Biochemist: The target is an excisionase family DNA-binding protein from Actinomycetes, with this sequence: MNERYLSVVQVAELLGTTVRFPRRLVEERRITYVKVGRHVRIPESAVYAFIAANTFEPRRRGLVAA

The starting nanobody is: DVQLVESGGGLVQPGGSLRLSCAASGFTDDDYTDGWFRQAPGKEREFIGTISSIDGTTWYAVSEKGRFTISRDNSKNTLYLQMNSLRPEDTAVYYCARLLWRDGDLGKTYWGQGTLVTVSS

Structure prediction before any mutation:
Amino acid sequence: MNERYLSVVQVAELLGTTVRFPRRLVEERRITYVKVGRHVRIPESAVYAFIAANTFEPRRRGLVAA
Amino acid sequence: DVQLVESGGGLVQPGGSLRLSCAASGFTDDDYTDGWFRQAPGKEREFIGTISSIDGTTWYAVSEKGRFTISRDNSKNTLYLQMNSLRPEDTAVYYCARLLWRDGDLGKTYWGQGTLVTVSS
């Protein structure tokens, strides 16, 4: 097992956002996390899944304007 | 209309290099994160890395071993992926993505259609 578990601050670094953004994701239960004692820890793969899961609906599948 | 368009894919020999581009258009937001993903046939989409719009800080997946570099040209609103020492295992469709994260917006991700990279003799 070589997956990194990230603090909320480290998730903000990964996403290049403010700390408020991942903090809200945890508060609103929009990202998988665990608690280690009082500390929230987020699997790195959960961040990747969050990015993919929040995709806007495609306008048309497979269509690329030439 | 927002759009991301990848280009630069093609056939390359093992050990070669290739630079992918992702042109962004129609976006008006200042708070975003760009990233590269790839998907080999029959596999799940794999994270490669991100680059922040704020300061250009990059983050790479643990599985990346220093062969890939993400950069941006803000004057052209274009994201790049430099791939070196390519291997057949790098054969995949490469996607760029833009995550919008401005206040009041809890994450909206836009994807390009992908560009195919084939690494073979």

Structural biologist: All structures and binding effects here are computed from models of the complex, not measured.

Biochemist: Numbering sequentially along each chain, what does arginine in place of the binder's Ser52, in CDR2, do?

Structural biologist: It scores level with the start, which remains the parent. Both side chains rest against target Gly16, but arginine loses serine's hydrogen bond to that backbone. Elsewhere, added packing may offset lost hydrogen bonds.

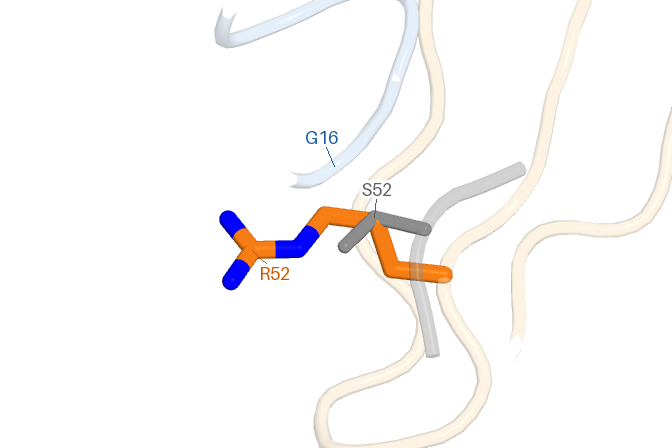
Arginine in place of Ser52 beside target Gly16, with the old side chain gray, the new one orange and the target blue. Only one of the repeated predictions is pictured each time, with dashes for its possible hydrogen bonds; the description keeps to bonds found in a majority of the models.

Biochemist: And alanine in place of Thr50, also in CDR2?

Structural biologist: The calculation disfavors it. Threonine hydrogen-bonds to the backbone of Leu14 in a target helix. Alanine has no hydroxyl to offer, which may be why the variant cannot be placed reliably.

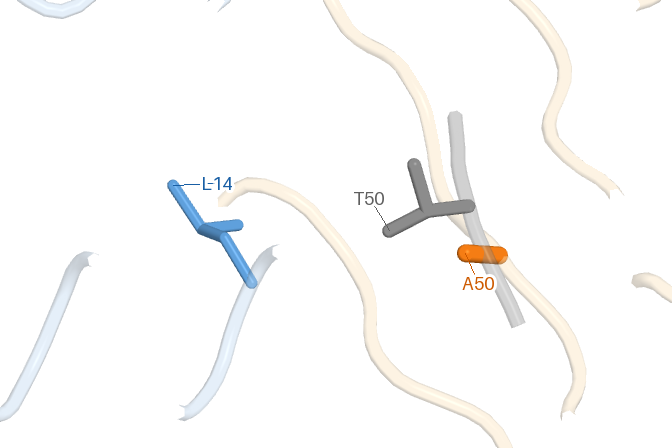
Alanine in place of Thr50, with target Leu14.

Biochemist: What about aspartate in place of Ser52, with glutamate in place of Asp103 in CDR3?

Structural biologist: The pair scores below the parent. Ser52 bonds to target Gly16 and Asp103 forms a salt bridge with target Arg20, whereas the variant has no dependable binding mode. Either edit could be responsible.

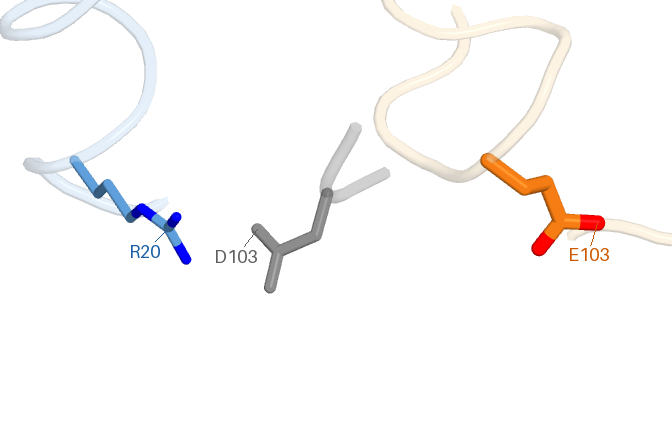
Glutamate in place of Asp103, overlaid on the parent's pose, with target Arg20.

Biochemist: Suppose arginine in place of Ser52 comes with tyrosine in place of Gly107, in CDR3.

Structural biologist: The modelled interface improves greatly, and this becomes the parent. Arg52 keeps serine's packing and backbone bond at target Gly16. The binder shifts: its framework Phe37 trades target Ile51 for Tyr48, its Arg45 joins in there, and its Phe47 reaches target Leu14, while its Trp59 releases target Arg4 and Glu44. Since arginine alone is neutral, tyrosine seems to matter, at least in this pairing. Yet it has no lasting target contact, where glycine grazes several residues, so it may act through loop shape.

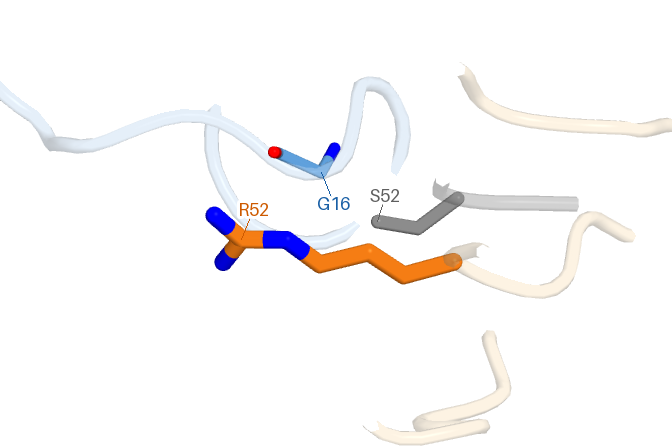
Arginine in place of Ser52, with target Gly16.

Biochemist: From that parent, how does glycine in place of Lys108 fare?

Structural biologist: It underperforms in silico. This CDR3 lysine only brushes target Asn54. Glycine brushes Asn54 and Phe56, and binder Tyr107 gains packing against the latter. The contacts don't explain the decline, though glycine might loosen the loop.

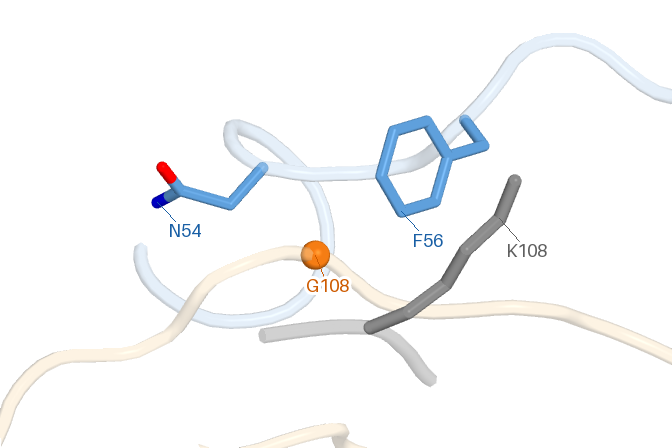
Glycine in place of Lys108, with target Asn54 and Phe56.

Biochemist: And glycine in place of Asp55, in CDR2?

Structural biologist: That step is favored by the calculation and carried forward. Neither residue contacts the target consistently, so any benefit from removing the charge or freeing the backbone is presumably indirect.

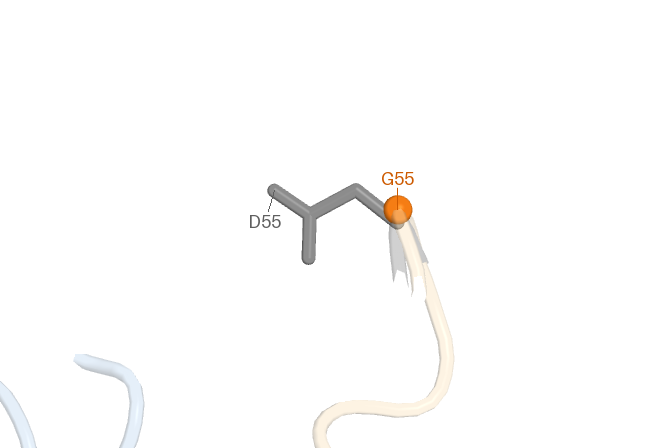
Glycine in place of Asp55, with the old binder overlaid on the new pose.

Biochemist: What of phenylalanine in place of Thr50, plus valine in place of Asp105 in CDR3?

Structural biologist: They score far below the parent, with no trustworthy pose. Thr50 packs against and bonds to target Leu14, while Asp105 lies against target Phe21 and forms salt bridges with Arg24 and Arg30. Neither replacement can make those polar interactions, but this step cannot apportion the loss.

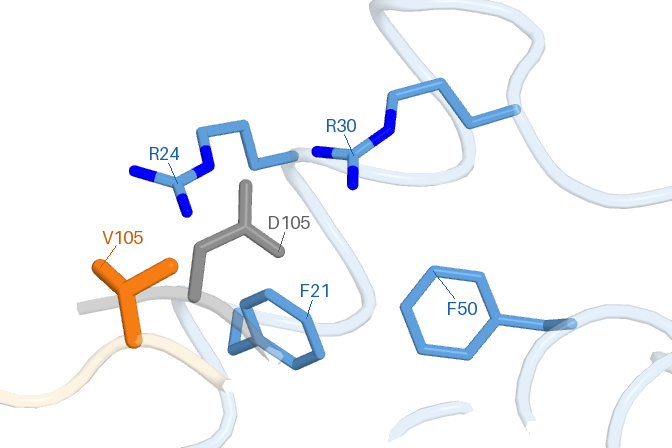
Valine in place of Asp105, overlaid on the parent's pose, with target Phe21, Arg24, Arg30 and Phe50.

Biochemist: Within CDR3, what about asparagine in place of Trp101 and valine in place of Thr109?

Structural biologist: The modelled interface deteriorates sharply. Tryptophan covers target Leu15, Thr17 and Phe21; asparagine keeps only Thr17, adding a bond to the Gly16 backbone. Threonine packs against target Ile51 and bonds to the backbones of Ile51, Asn54 and Phe56; valine merely rests on Asn54. The pose also shifts, with a net loss of framework packing.

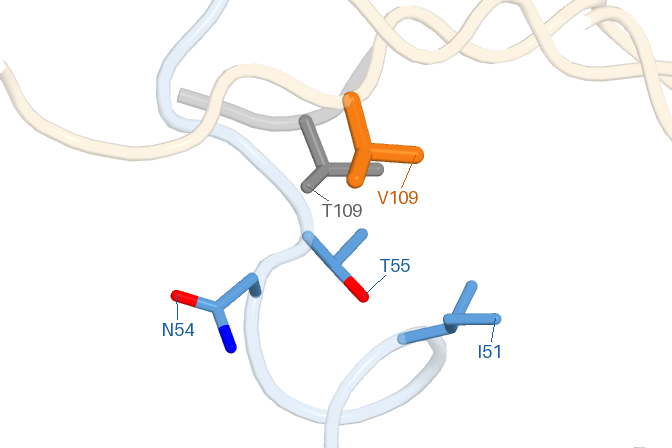
Valine in place of Thr109, with target Ile51, Asn54 and Thr55.

Biochemist: How does leucine in place of Thr109 compare with the parent?

Structural biologist: It is strongly disfavored, and the binder's placement becomes uncertain. Leucine lacks the hydroxyl that bonds to target Ile51, and its bulk may disturb the neighboring backbone pairing.

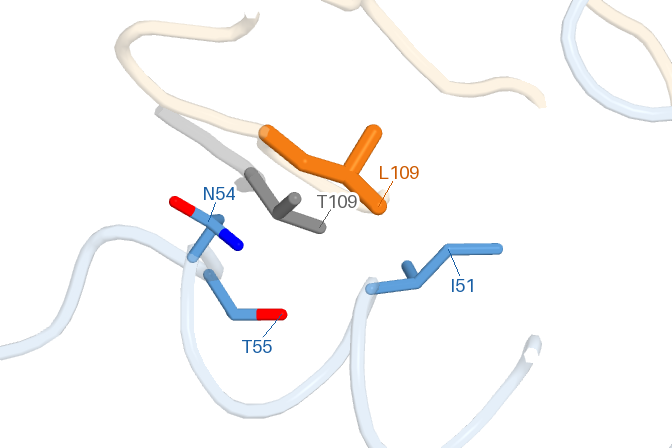
Leucine in place of Thr109, with target Ile51, Asn54 and Thr55.

Biochemist: And valine in place of Thr109, on its own?

Structural biologist: It also scores far lower. Valine, nearly threonine's shape, preserves the packing against target Ile51 and the backbone pairing with Asn54 and Phe56. What disappears is the side-chain bond to Ile51's backbone, which points to the hydroxyl as the important feature.

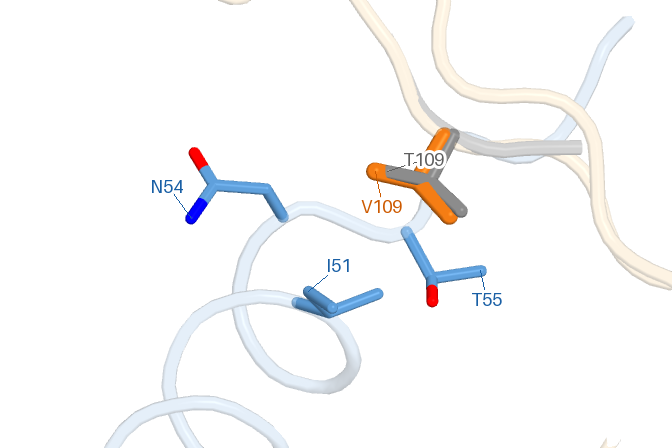
Valine in place of Thr109, with target Ile51, Asn54 and Thr55.

Biochemist: What happens with serine in place of Trp101?

Structural biologist: It underperforms badly in silico. Serine bonds to the backbone of target Gly16 but gives up the ring's packing on Leu15, Thr17 and Phe21. Binder Thr33 and Arg52 also lose their hydrogen bonds to the target, and new contacts elsewhere apparently cannot compensate.

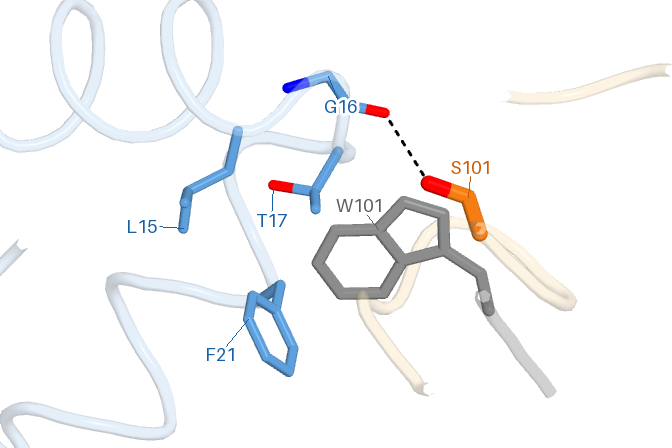
Serine in place of Trp101, with target Leu15, Gly16, Thr17 and Phe21.

Biochemist: And leucine in place of Asp105?

Structural biologist: The calculation heavily disfavors it and finds no convincing pose. Leucine branches like aspartate but cannot pair with target Arg24 and Arg30, suggesting that this site needs the negative charge.

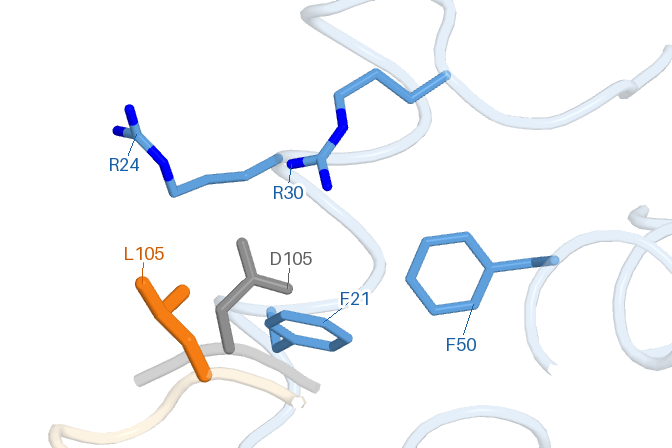
Leucine in place of Asp105, with target Phe21, Arg24, Arg30 and Phe50.

Biochemist: What about valine in place of Leu100, in CDR3?

Structural biologist: It scores above the parent and replaces it. Neither side chain steadily touches the target, so contacts offer no explanation. A beta-branched residue might steady the loop beside binder Trp101.

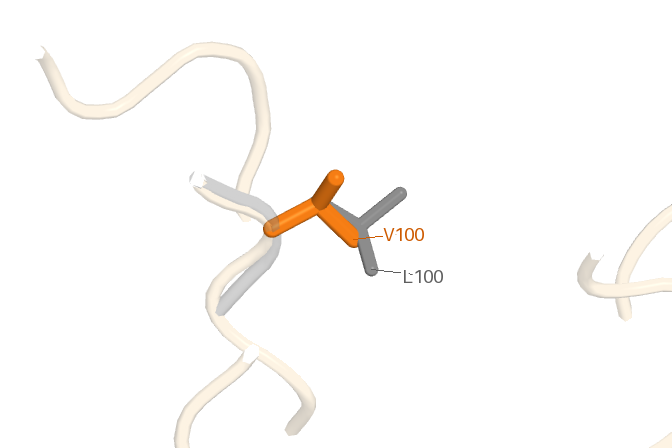
Valine in place of Leu100, with no target residue near enough to draw.

Biochemist: Next door, how does arginine in place of Trp101 do?

Structural biologist: It falls far below the new parent and cannot be docked with confidence. Arginine is large, but its charged, flexible chain is probably a poor substitute for a broad ring against target Leu15, Thr17 and Phe21.

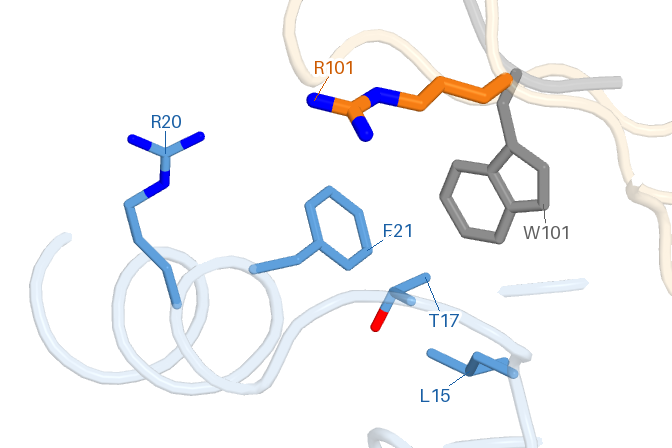
Arginine in place of Trp101, with target Leu15, Thr17, Arg20 and Phe21.

Biochemist: And threonine in place of Arg52?

Structural biologist: That edit underperforms in silico. Arginine packs against target Gly16 and bonds to its backbone, whereas threonine only skims it, apparently fitting this pose less well.

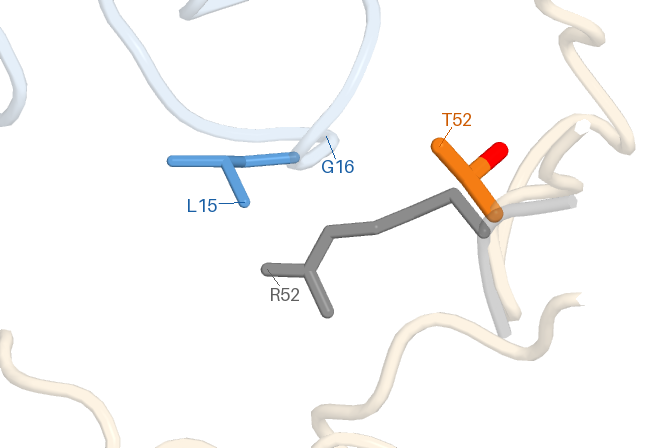
Threonine in place of Arg52, with target Leu15 and Gly16.

Biochemist: What of tyrosine in place of Trp59 in CDR2, with tryptophan in place of Tyr110 in CDR3?

Structural biologist: The modelled interface deteriorates greatly. Tyr59 retains the packing against target Glu13 and Leu14, but Trp110 loses tyrosine's contact with target Phe56. Binder Thr109 also loses its backbone bond to Phe56, and binder Phe47 leaves target Val47 and Ile51. Neither edit is tested alone, so the cause stays open.

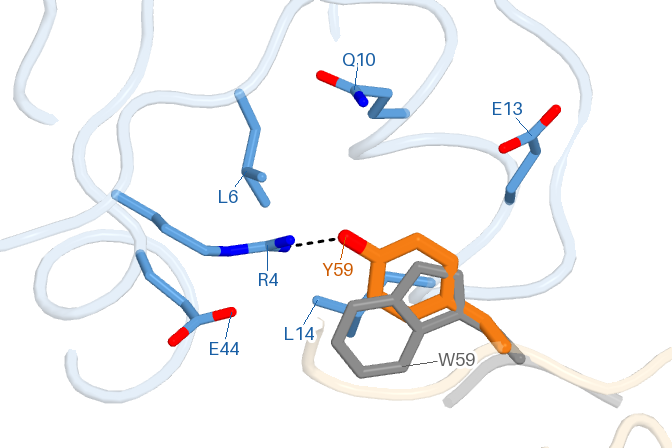
Tyrosine in place of Trp59, with target Arg4, Leu6, Gln10, Glu13, Leu14 and Glu44.

Biochemist: How about aspartate in place of Trp101 and isoleucine in place of Thr109?

Structural biologist: Together they are strongly disfavored, leaving no reliable pose. The step removes both the ring on target Phe21 and the hydroxyl bonded to target Ile51, and both losses plausibly contribute.

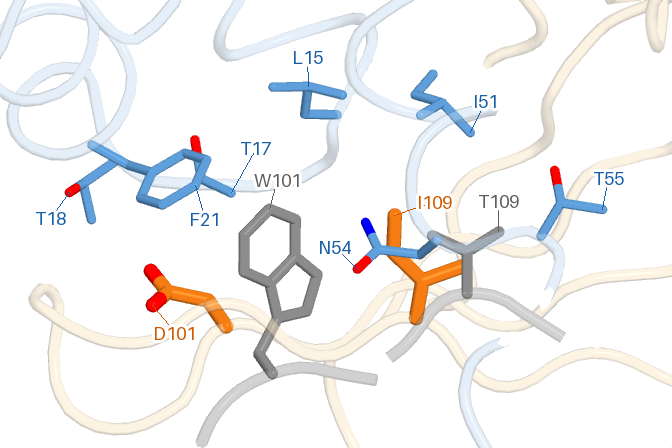
Isoleucine in place of Thr109 and aspartate in place of Trp101, with target Leu15, Thr17, Thr18, Phe21, Ile51, Asn54 and Thr55.

Biochemist: And histidine in place of Thr33 in CDR1, with tyrosine in place of Lys108?

Structural biologist: That scores far below the parent, and its pose is unresolved. In the parent, Thr33 packs against target Leu15 and bonds to its backbone, while Lys108 now leans on target Phe56. Rings might crowd either site, but their effects cannot be separated.

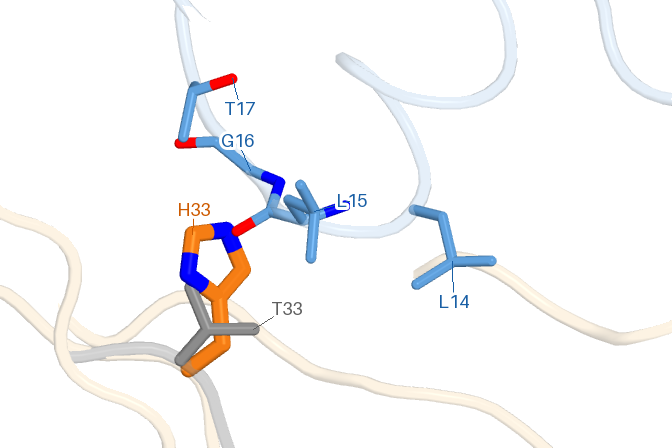
Histidine in place of Thr33, overlaid on the parent's pose, with target Leu14, Leu15, Gly16 and Thr17.

Biochemist: Which design comes out best overall?

Structural biologist: The one carrying Arg52, Gly55, Val100 and Tyr107. It scores far above the start, and its interface is predicted with confidence. Its sequence is: DVQLVESGGGLVQPGGSLRLSCAASGFTDDDYTDGWFRQAPGKEREFIGTIRSIGGTTWYAVSEKGRFTISRDNSKNTLYLQMNSLRPEDTAVYYCARLVWRDGDLYKTYWGQGTLVTVSS

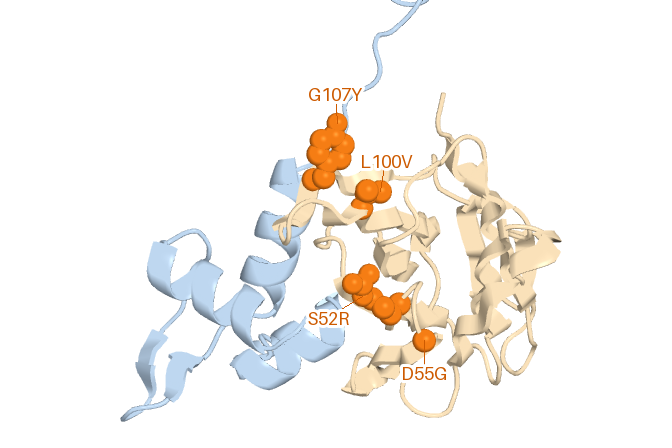
The final complex, with the target pale blue, the binder pale orange and side chains that differ from the start as orange spheres.

Biochemist: So what does this target want from a binder?

Structural biologist: The predictions favor three CDR3 anchors: tryptophan at 101 over target Leu15, Thr17 and Phe21; aspartate at 105 facing target Arg24 and Arg30; and threonine at 109, bonding to the backbone of target Ile51. They also favor hydrogen bonds to the target backbone from Leu14 to Gly16, where a helix gives way to a loop, supplied by binder Thr50, Thr33 and Arg52.

Around these, the models place the binder's framework aromatics Phe37, Phe47 and Trp111 against target Tyr48, its Trp59 on target Glu13 and Leu14, and its Lys108 and Tyr110 on target Phe56. Binder Gly55, Val100 and, alongside Arg52, Tyr107 are favored without steady contacts of their own. The predictions argue against removing the hydroxyl at 50 or 109, making 105 hydrophobic, putting glycine at 108, or trading the ring at 101 for a small or charged side chain.